The starting design was a 72-residue helical minibinder that lay against its target, a bacterial XRE family transcriptional regulator, mainly along its first and third helices. All structures and binding calls here were computed, and none has been checked by experiment.

Target sequence: MELQDLVAKAYKLRVEKELIELAELRMVKALADAGAKNNQFARGLGIRQSDIPKKIQEANEVEPIRAGFSSGSPYEICQRYYVGELTRAQAIDELVRWEYKPQAKGEEWDPWGMEGGAPEVPGSWDDLDTAETHELIDYDLTLEVSRTRAALRRAAEG

Starting design: SALSDEAIEAIRDAAANMGLDDDEADFLVDALEAVAGGVDEDDWPEDAKRRRRALAREYNRIYFDLLYLGLI

This is the structural model for those sequences.
Amino acid sequence: MELQDLVAKAYKLRVEKELIELAELRMVKALADAGAKNNQFARGLGIRQSDIPKKIQEANEVEPIRAGFSSGSPYEICQRYYVGELTRAQAIDELVRWEYKPQAKGEEWDPWGMEGGAPEVPGSWDDLDTAETHELIDYDLTLEVSRTRAALRRAAEG
Amino acid sequence: SALSDEAIEAIRDAAANMGLDDDEADFLVDALEAVAGGVDEDDWPEDAKRRRRALAREYNRIYFDLLYLGLI
């Protein structure tokens, strides 16, 4: 196996590991919301009882999977596409239907000249820019999402 | 105009995806038309320069979209 192929497999493994971490934290949240006791966390997830409060804190920061979607964010949709859990058509459908938050605006007089200027907003169009940079999706996929959303807006507004 | 109707539509489509309002989209159309027409940004009014910098990520993304599509 060539080095480039091995590096690609390693990256895919990293993305899969990130998706498993989200699944674990969502289960921690579900157990906490259901009133699970410390020994039930330990038995179910193998979490040391001393670590449970930190895990619940982390779990509360994780976006829940949105109803009607595979994921809690556009970035997560792109991760599931990359690892093969979603087809291209499924990923585009979800990304088209997603209700994006507005991006933050840059400061007009930022002398340090940060391109883009403003902090990223999770759940905004920034997620697609980040997914492109991380090579989870290509530019053609983002453009197809953009064009499809535009066509739907025009059909709805008439 | 220095930009085709297709280019202007692409600007507005991308601006909508990013959550920009109509005034912000109008500004980006005007700014990109000026650039396509060869107007040097150094010659812009200072308020236009500041506004372009405040929308730098949106402007740059749309500029690259137009380049990729061959529209600018």

On binder helix 1, Glu9, Asp13 and Asn17 faced a basic patch formed by target Arg149, Arg153 and Arg154. Helix 2 contributed a salt bridge from Glu24 to target Lys105. Helix 3 ran from the target's Gly106 loop, past its acidic Asp126, Asp129 and Glu132, to its Tyr139 and Leu143. This design was the first reference, the running best on which each variant was built and against which it was judged.

Variant 1 was A54R, in helix 3. Binder Ala54 shared a backbone hydrogen bond with target Gly106 and rested against Glu108. Predicted annotation for A54R: about affinity-neutral. The backbone bond survived, and the arginine lay against target Gly106, near the like charge of Lys105. The longer side chain apparently brought no net benefit, and it was not kept.

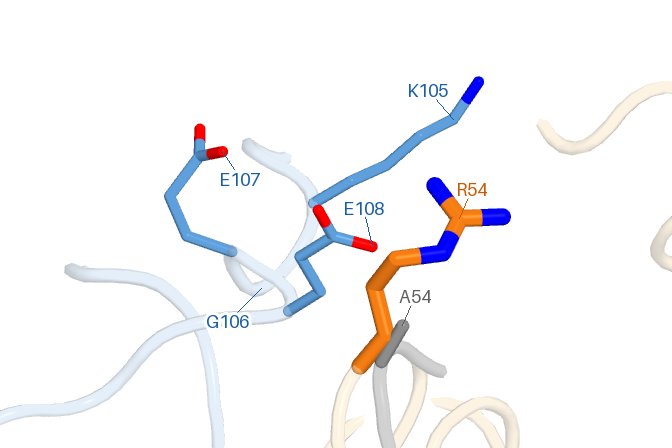
A54R beside target Lys105, Gly106 and Glu108, with the old side chain gray, the new one orange and target residues blue. The close-ups each come from a single predicted structure, whose polar contacts are dashed; a bond that most other predictions lack is treated as absent in the text.

Variant 2 was R53L+R61K, both in helix 3. Binder Arg53 only grazed target Glu108, whereas Arg61 formed salt bridges with target Asp129 and Glu132 and leaned on Tyr139. Due to R53L+R61K, the modelled interaction was undermined. Leu53 merely brushed the target loop, and Lys61 kept both bridges but lost Tyr139. Arginine's broad guanidinium group may supply packing that lysine cannot, though neither mutation was tested alone.

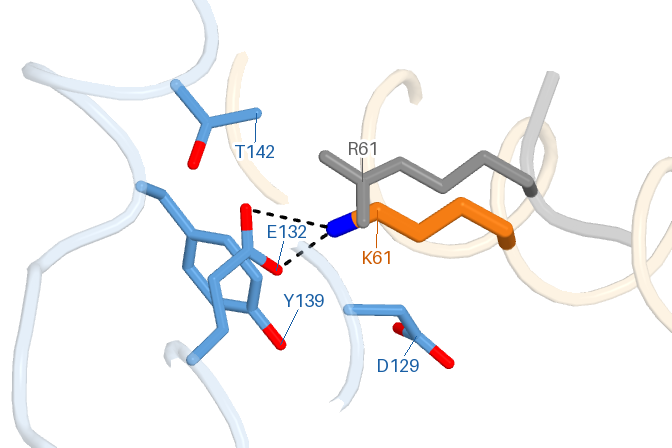
R61K with target Asp129, Glu132 and Tyr139.

Variant 3 was R50Y+D65L. In helix 3, binder Arg50 paired with target Glu108, and binder Asp65 hydrogen-bonded to target Tyr139. The predicted call on this pair: greatly reduced binding. The binder could not be placed reliably, so its new contacts were unknown. Giving up polar anchors toward both ends of the helix was a plausible cause, and the reference stood.

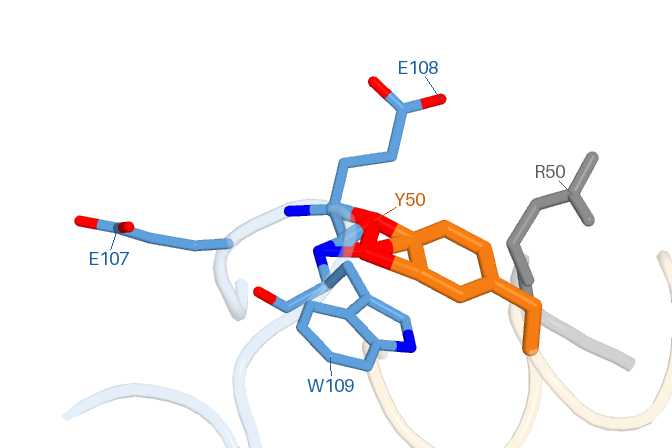
R50Y near target Glu107, Glu108 and Trp109.

Variant 4, E24I+D65L, replaced binder Glu24, the partner of target Lys105, along with Asp65, the partner of target Tyr139. It left the binder's predicted hold looser than that of the reference, with no dependable bound arrangement. Neither aliphatic side chain could reproduce the polar bond it replaced, which may explain the decline. Both were dropped.

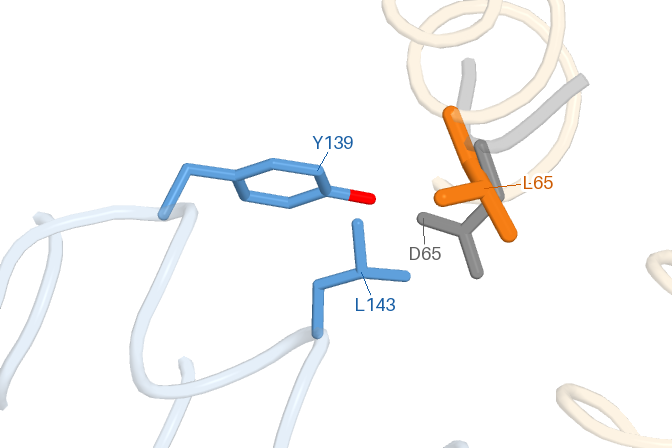
D65L next to target Tyr139 and Leu143.

Variant 5 was N17E+D65L. Binder Asn17 sat against target Trp125 and hydrogen-bonded to Ser146, Arg149 and Arg153, while binder Asp65 bonded to target Tyr139. Predicted annotation: strongly affinity-reducing. The complex was too uncertain to read. Glutamate might have been too long for this site, but D65L had appeared in other weakened variants, so the blame could not be assigned.

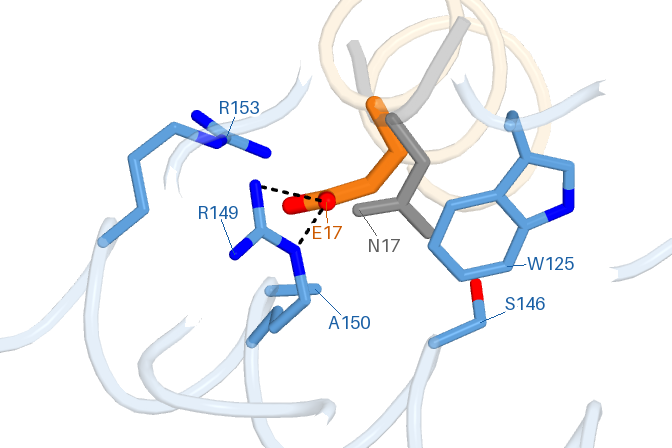
N17E among target Trp125, Ser146, Arg149 and Arg153.

Variant 6 was A54Y+R57L. Binder Ala54 lay on the target's Gly106 loop, and binder Arg57 bridged to target Asp126, touched Gly116 and hydrogen-bonded to the backbone of Ala118 and Pro119. Due to these mutations, the computed interaction was weakened, and no trustworthy placement emerged. Leucine cannot make arginine's side-chain bonds, a likely cost, although the bulk of tyrosine may also have mattered.

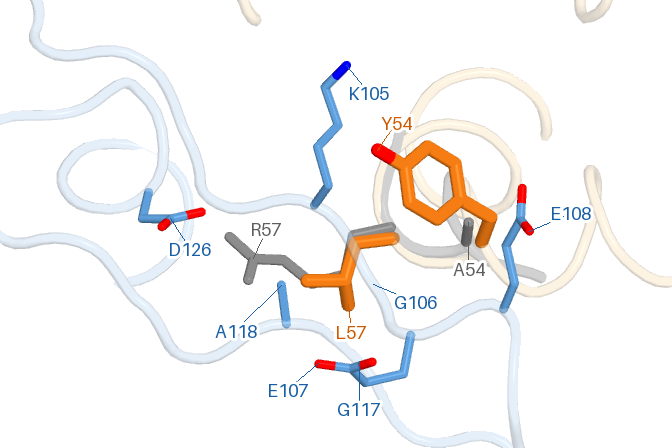
R57L and A54Y with target Gly106, Glu108, Ala118 and Asp126.

Variant 7 was A16R+R61V. Binder Ala16, in helix 1, rested on target Arg153, and binder Arg61 engaged target Asp129, Glu132 and Tyr139. The predicted call was reduced binding. With the geometry unresolved, two explanations remained open: a positive charge had been placed beside a target arginine, and another had been removed from the acidic patch. The starting design remained the reference.

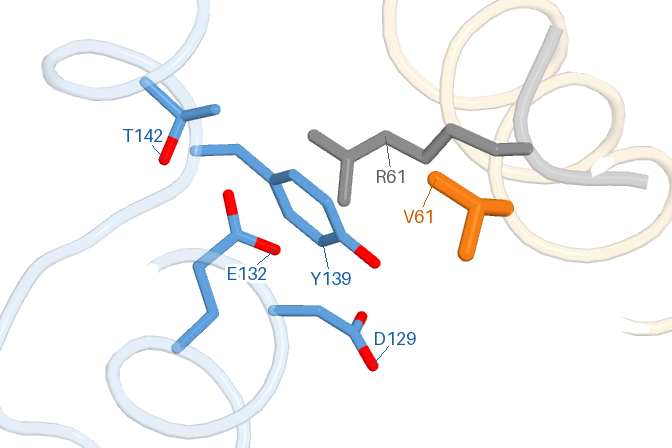
R61V opposite target Asp129, Glu132 and Tyr139.

Variant 8 was N17D+Y63E. Binder Asn17 offered a neutral amide to target Ser146, Arg149 and Arg153, while Tyr63 in helix 3 had no lasting contact with the target. N17D+Y63E left the predicted hold tighter and became the reference. Asp17 stayed against target Trp125, kept the Ser146 hydrogen bond and formed salt bridges with both arginines. Binder Asp13 also gained a bridge to target Arg153, while Asp65 lost its backbone bond to target Tyr139. Adding charge without adding length probably suited the basic patch. Glu63 made no steady contact, but a contribution from it could not be excluded.

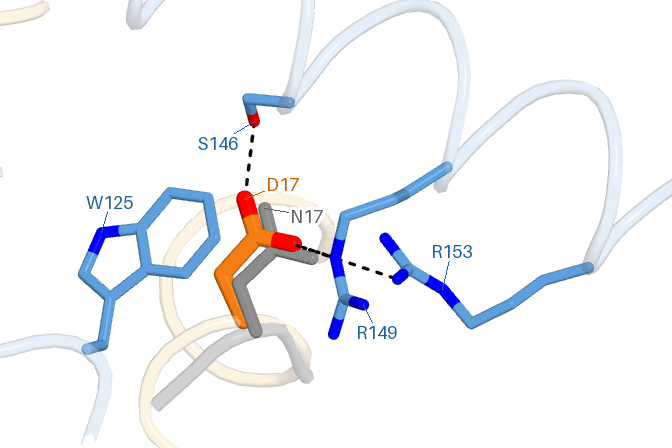
N17D with target Trp125, Ser146, Arg149 and Arg153.

Variant 9 was F64E+Y68Q, near the end of helix 3. Both binder rings lay against target Tyr139, and Tyr68 also touched target Leu143 and hydrogen-bonded to Asp140. Predicted annotation for F64E+Y68Q: sharply affinity-reducing. No reliable complex was obtained. Flexible polar side chains were presumably poor substitutes for aromatic rings on this partly hydrophobic surface.

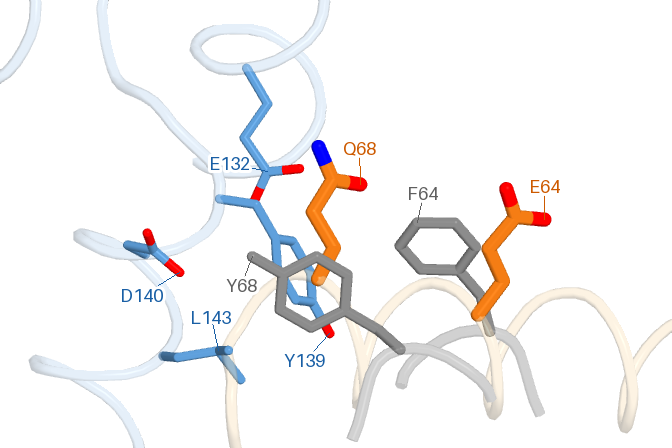
Y68Q and F64E laid onto the earlier design's pose, with target Tyr139, Asp140 and Leu143.

Variant 10 was E9D+D17V, in helix 1. Binder Glu9 lay along target Arg154 and paired with its charge, and Asp17 bridged target Arg149 and Arg153. Due to E9D+D17V, the predicted interaction was severely undermined. Asp9 retained its salt bridge. Val17 nestled against target Trp125, Ser146, Arg149 and Ala150 but made no polar bonds. Binder Asp13 lost its bonds to target Arg153 and Met18 lost target Gln103, although Asp65 gained contact with target Leu143. Packing seemed unable to replace the charged network.

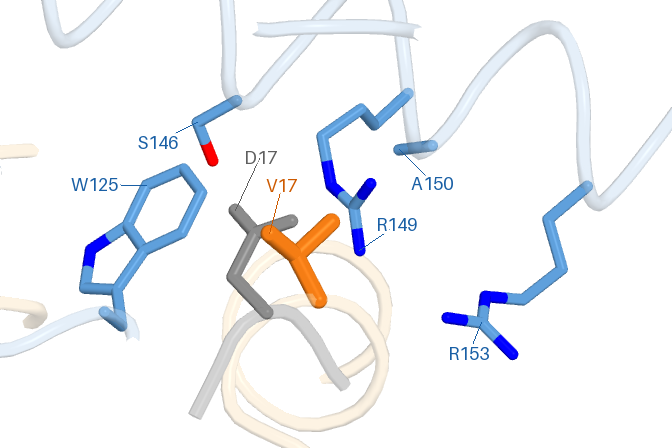
D17V among target Trp125, Ser146, Arg149, Ala150 and Arg153.

Variant 11 was A54E alone. In this reference, binder Ala54 sat against target Gly106, joined to it backbone to backbone. The predicted call: much reduced binding. The model gave no dependable contacts, but because arginine had been tolerated here earlier, repulsion from target Glu107 and Glu108 seemed likelier than length alone.

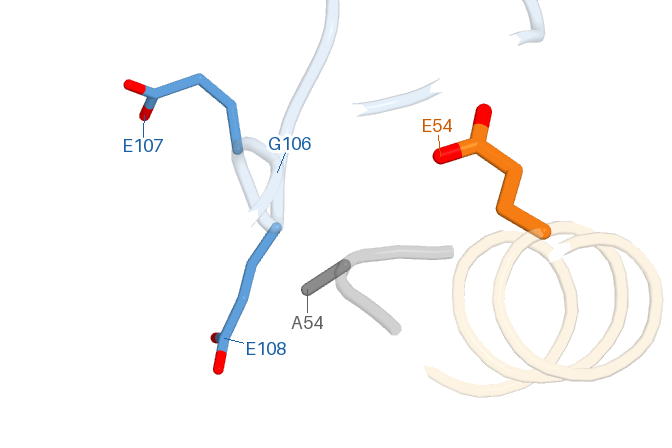
A54E laid onto the earlier design's pose, beside target Gly106, Glu107 and Glu108.

Variant 12, E9Y+A54Y, changed binder Glu9, paired with target Arg154, and binder Ala54, bonded to target Gly106. It left the computed hold far looser than that of the reference. Tyr9 found no stable partner, while Tyr54 kept the backbone bond and lay against target Gly106 and Trp109. The lost salt bridge was the visible cost, but both variants containing A54Y had declined, so that mutation was not cleared.

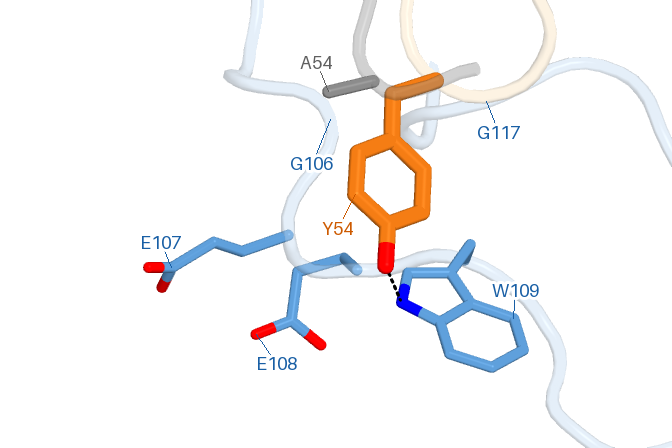
A54Y with target Gly106, Glu108 and Trp109.

Variant 13 was L20E. Binder Leu20, in the loop after helix 1, had no persistent contact with the target. Predicted annotation for L20E: strongly affinity-reducing. The binder's position became uncertain, and the contacts did not explain why. The leucine may support the binder's own fold, and it was retained.

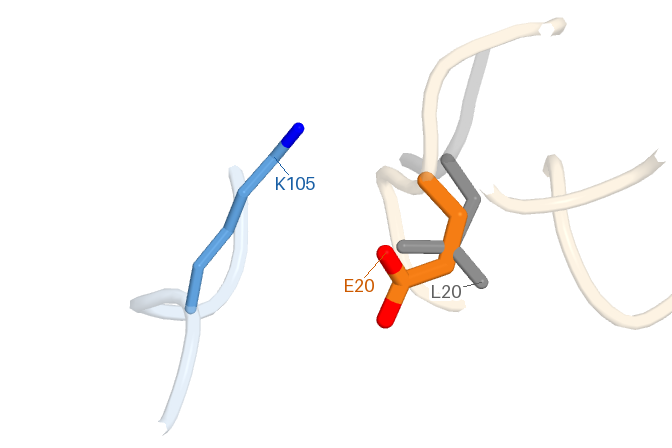
L20E near target Lys105.

Variant 14 was D17H+R57H. Binder Asp17 paired with target Arg149 and Arg153, while binder Arg57 held target Asp126 and the backbone of Ala118 and Pro119. Due to D17H+R57H, the modelled interaction was greatly weakened, and no credible arrangement was found. Mostly neutral histidines probably could not sustain the salt bridges at either site, though the two effects were not separated.

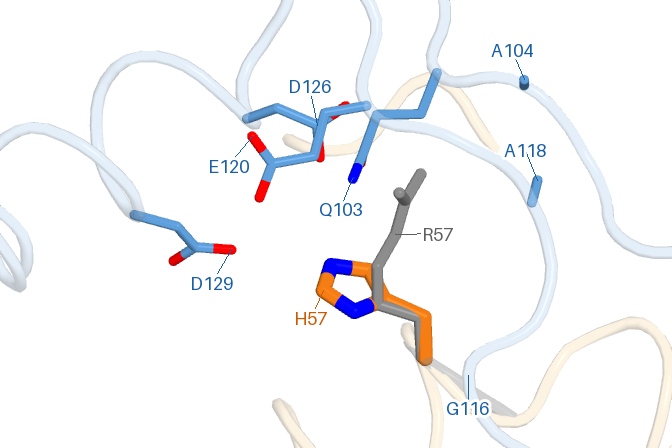
R57H laid onto the earlier design's pose, with target Ala118, Glu120 and Asp126.

Variant 15 was E24D+D65Y. Binder Glu24 lay against target Lys105 in a salt bridge, and Asp65 hydrogen-bonded to target Tyr139. The pair left the predicted hold tighter and was carried forward as the reference. Asp24 kept the bridge, while Tyr65 reached target Leu143 and hydrogen-bonded to Glu132. Binder Glu58 gained a hydrogen bond to target Gln103. Binder Arg61 traded contact with target Tyr139 for packing against Asp129 and a bond to the Trp125 backbone. A ring with a polar tip may suit this mixed surface better than leucine did, but position 65 was never changed alone.

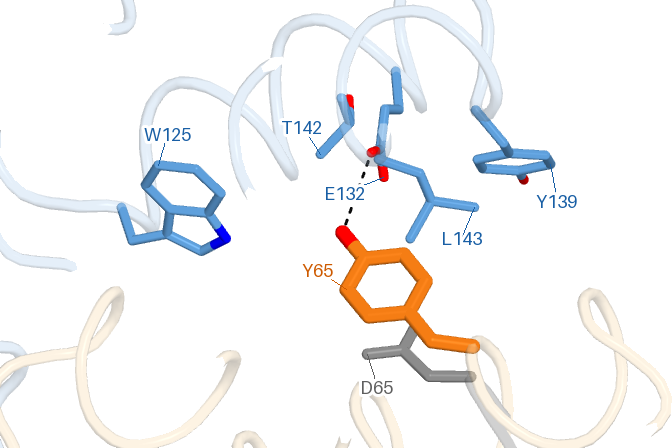
D65Y with target Glu132, Tyr139 and Leu143.

Variant 16 was E58Q, in helix 3, where binder Glu58 hydrogen-bonded to target Gln103. The predicted call was enhanced binding, and the mutation was kept. Gln58 preserved that bond and added one to the backbone of target Ala104. Binder Leu20 settled against target Lys105, while Arg61 lost its bond to the target's Trp125 backbone. An amide can donate hydrogen bonds as well as accept them, which likely made it a better match for this loop than a carboxylate.

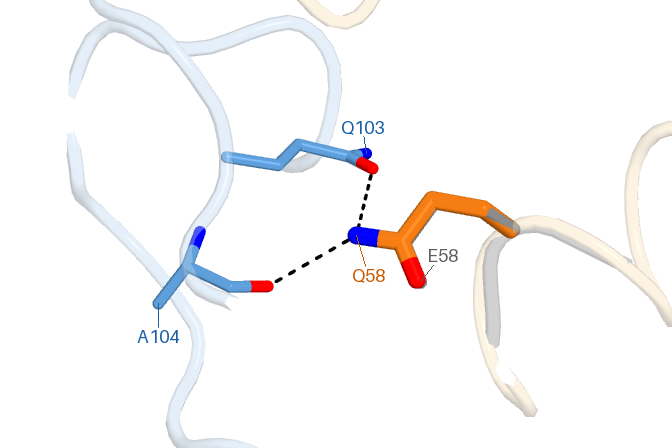
E58Q beside target Gln103 and Ala104.

The best design overall carried N17D+E24D+E58Q+Y63E+D65Y. It was predicted to bind far better than the start, and its interface was modelled with confidence.

Final design: SALSDEAIEAIRDAAADMGLDDDDADFLVDALEAVAGGVDEDDWPEDAKRRRRALARQYNRIEFYLLYLGLI

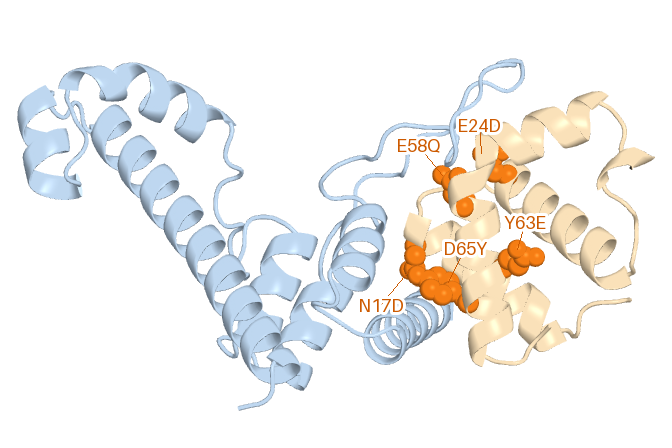
The whole final complex, with the target pale blue, the binder pale orange and side chains that differ from the start as orange spheres.

The predictions favored a binder that matched each target patch in turn. On helix 1 this meant acidic residues at 9, 13 and 17 facing target Arg149, Arg153 and Arg154, with a short aspartate at 17 and Met18 against target Trp125. On helix 3 it meant Arg57 and Arg61 facing target Asp126, Asp129 and Glu132, followed by aromatic residues at 64, 65 and 68 covering target Tyr139 and Leu143. Tyr65 kept only its packing in the final model. Along the target loop from Gln103 to Trp109, the favored binder had an acid at 24, arginine at 50, alanine at 54 and glutamine at 58, the only gain traced to a single mutation.

The clearest things to avoid were glutamates at binder positions 20 and 54, each of which sharply lowered predicted binding by itself. On the less direct evidence of paired mutations, the predictions also disfavored removing the charges that formed salt bridges, or exchanging the rings at 64 and 68 for flexible polar side chains.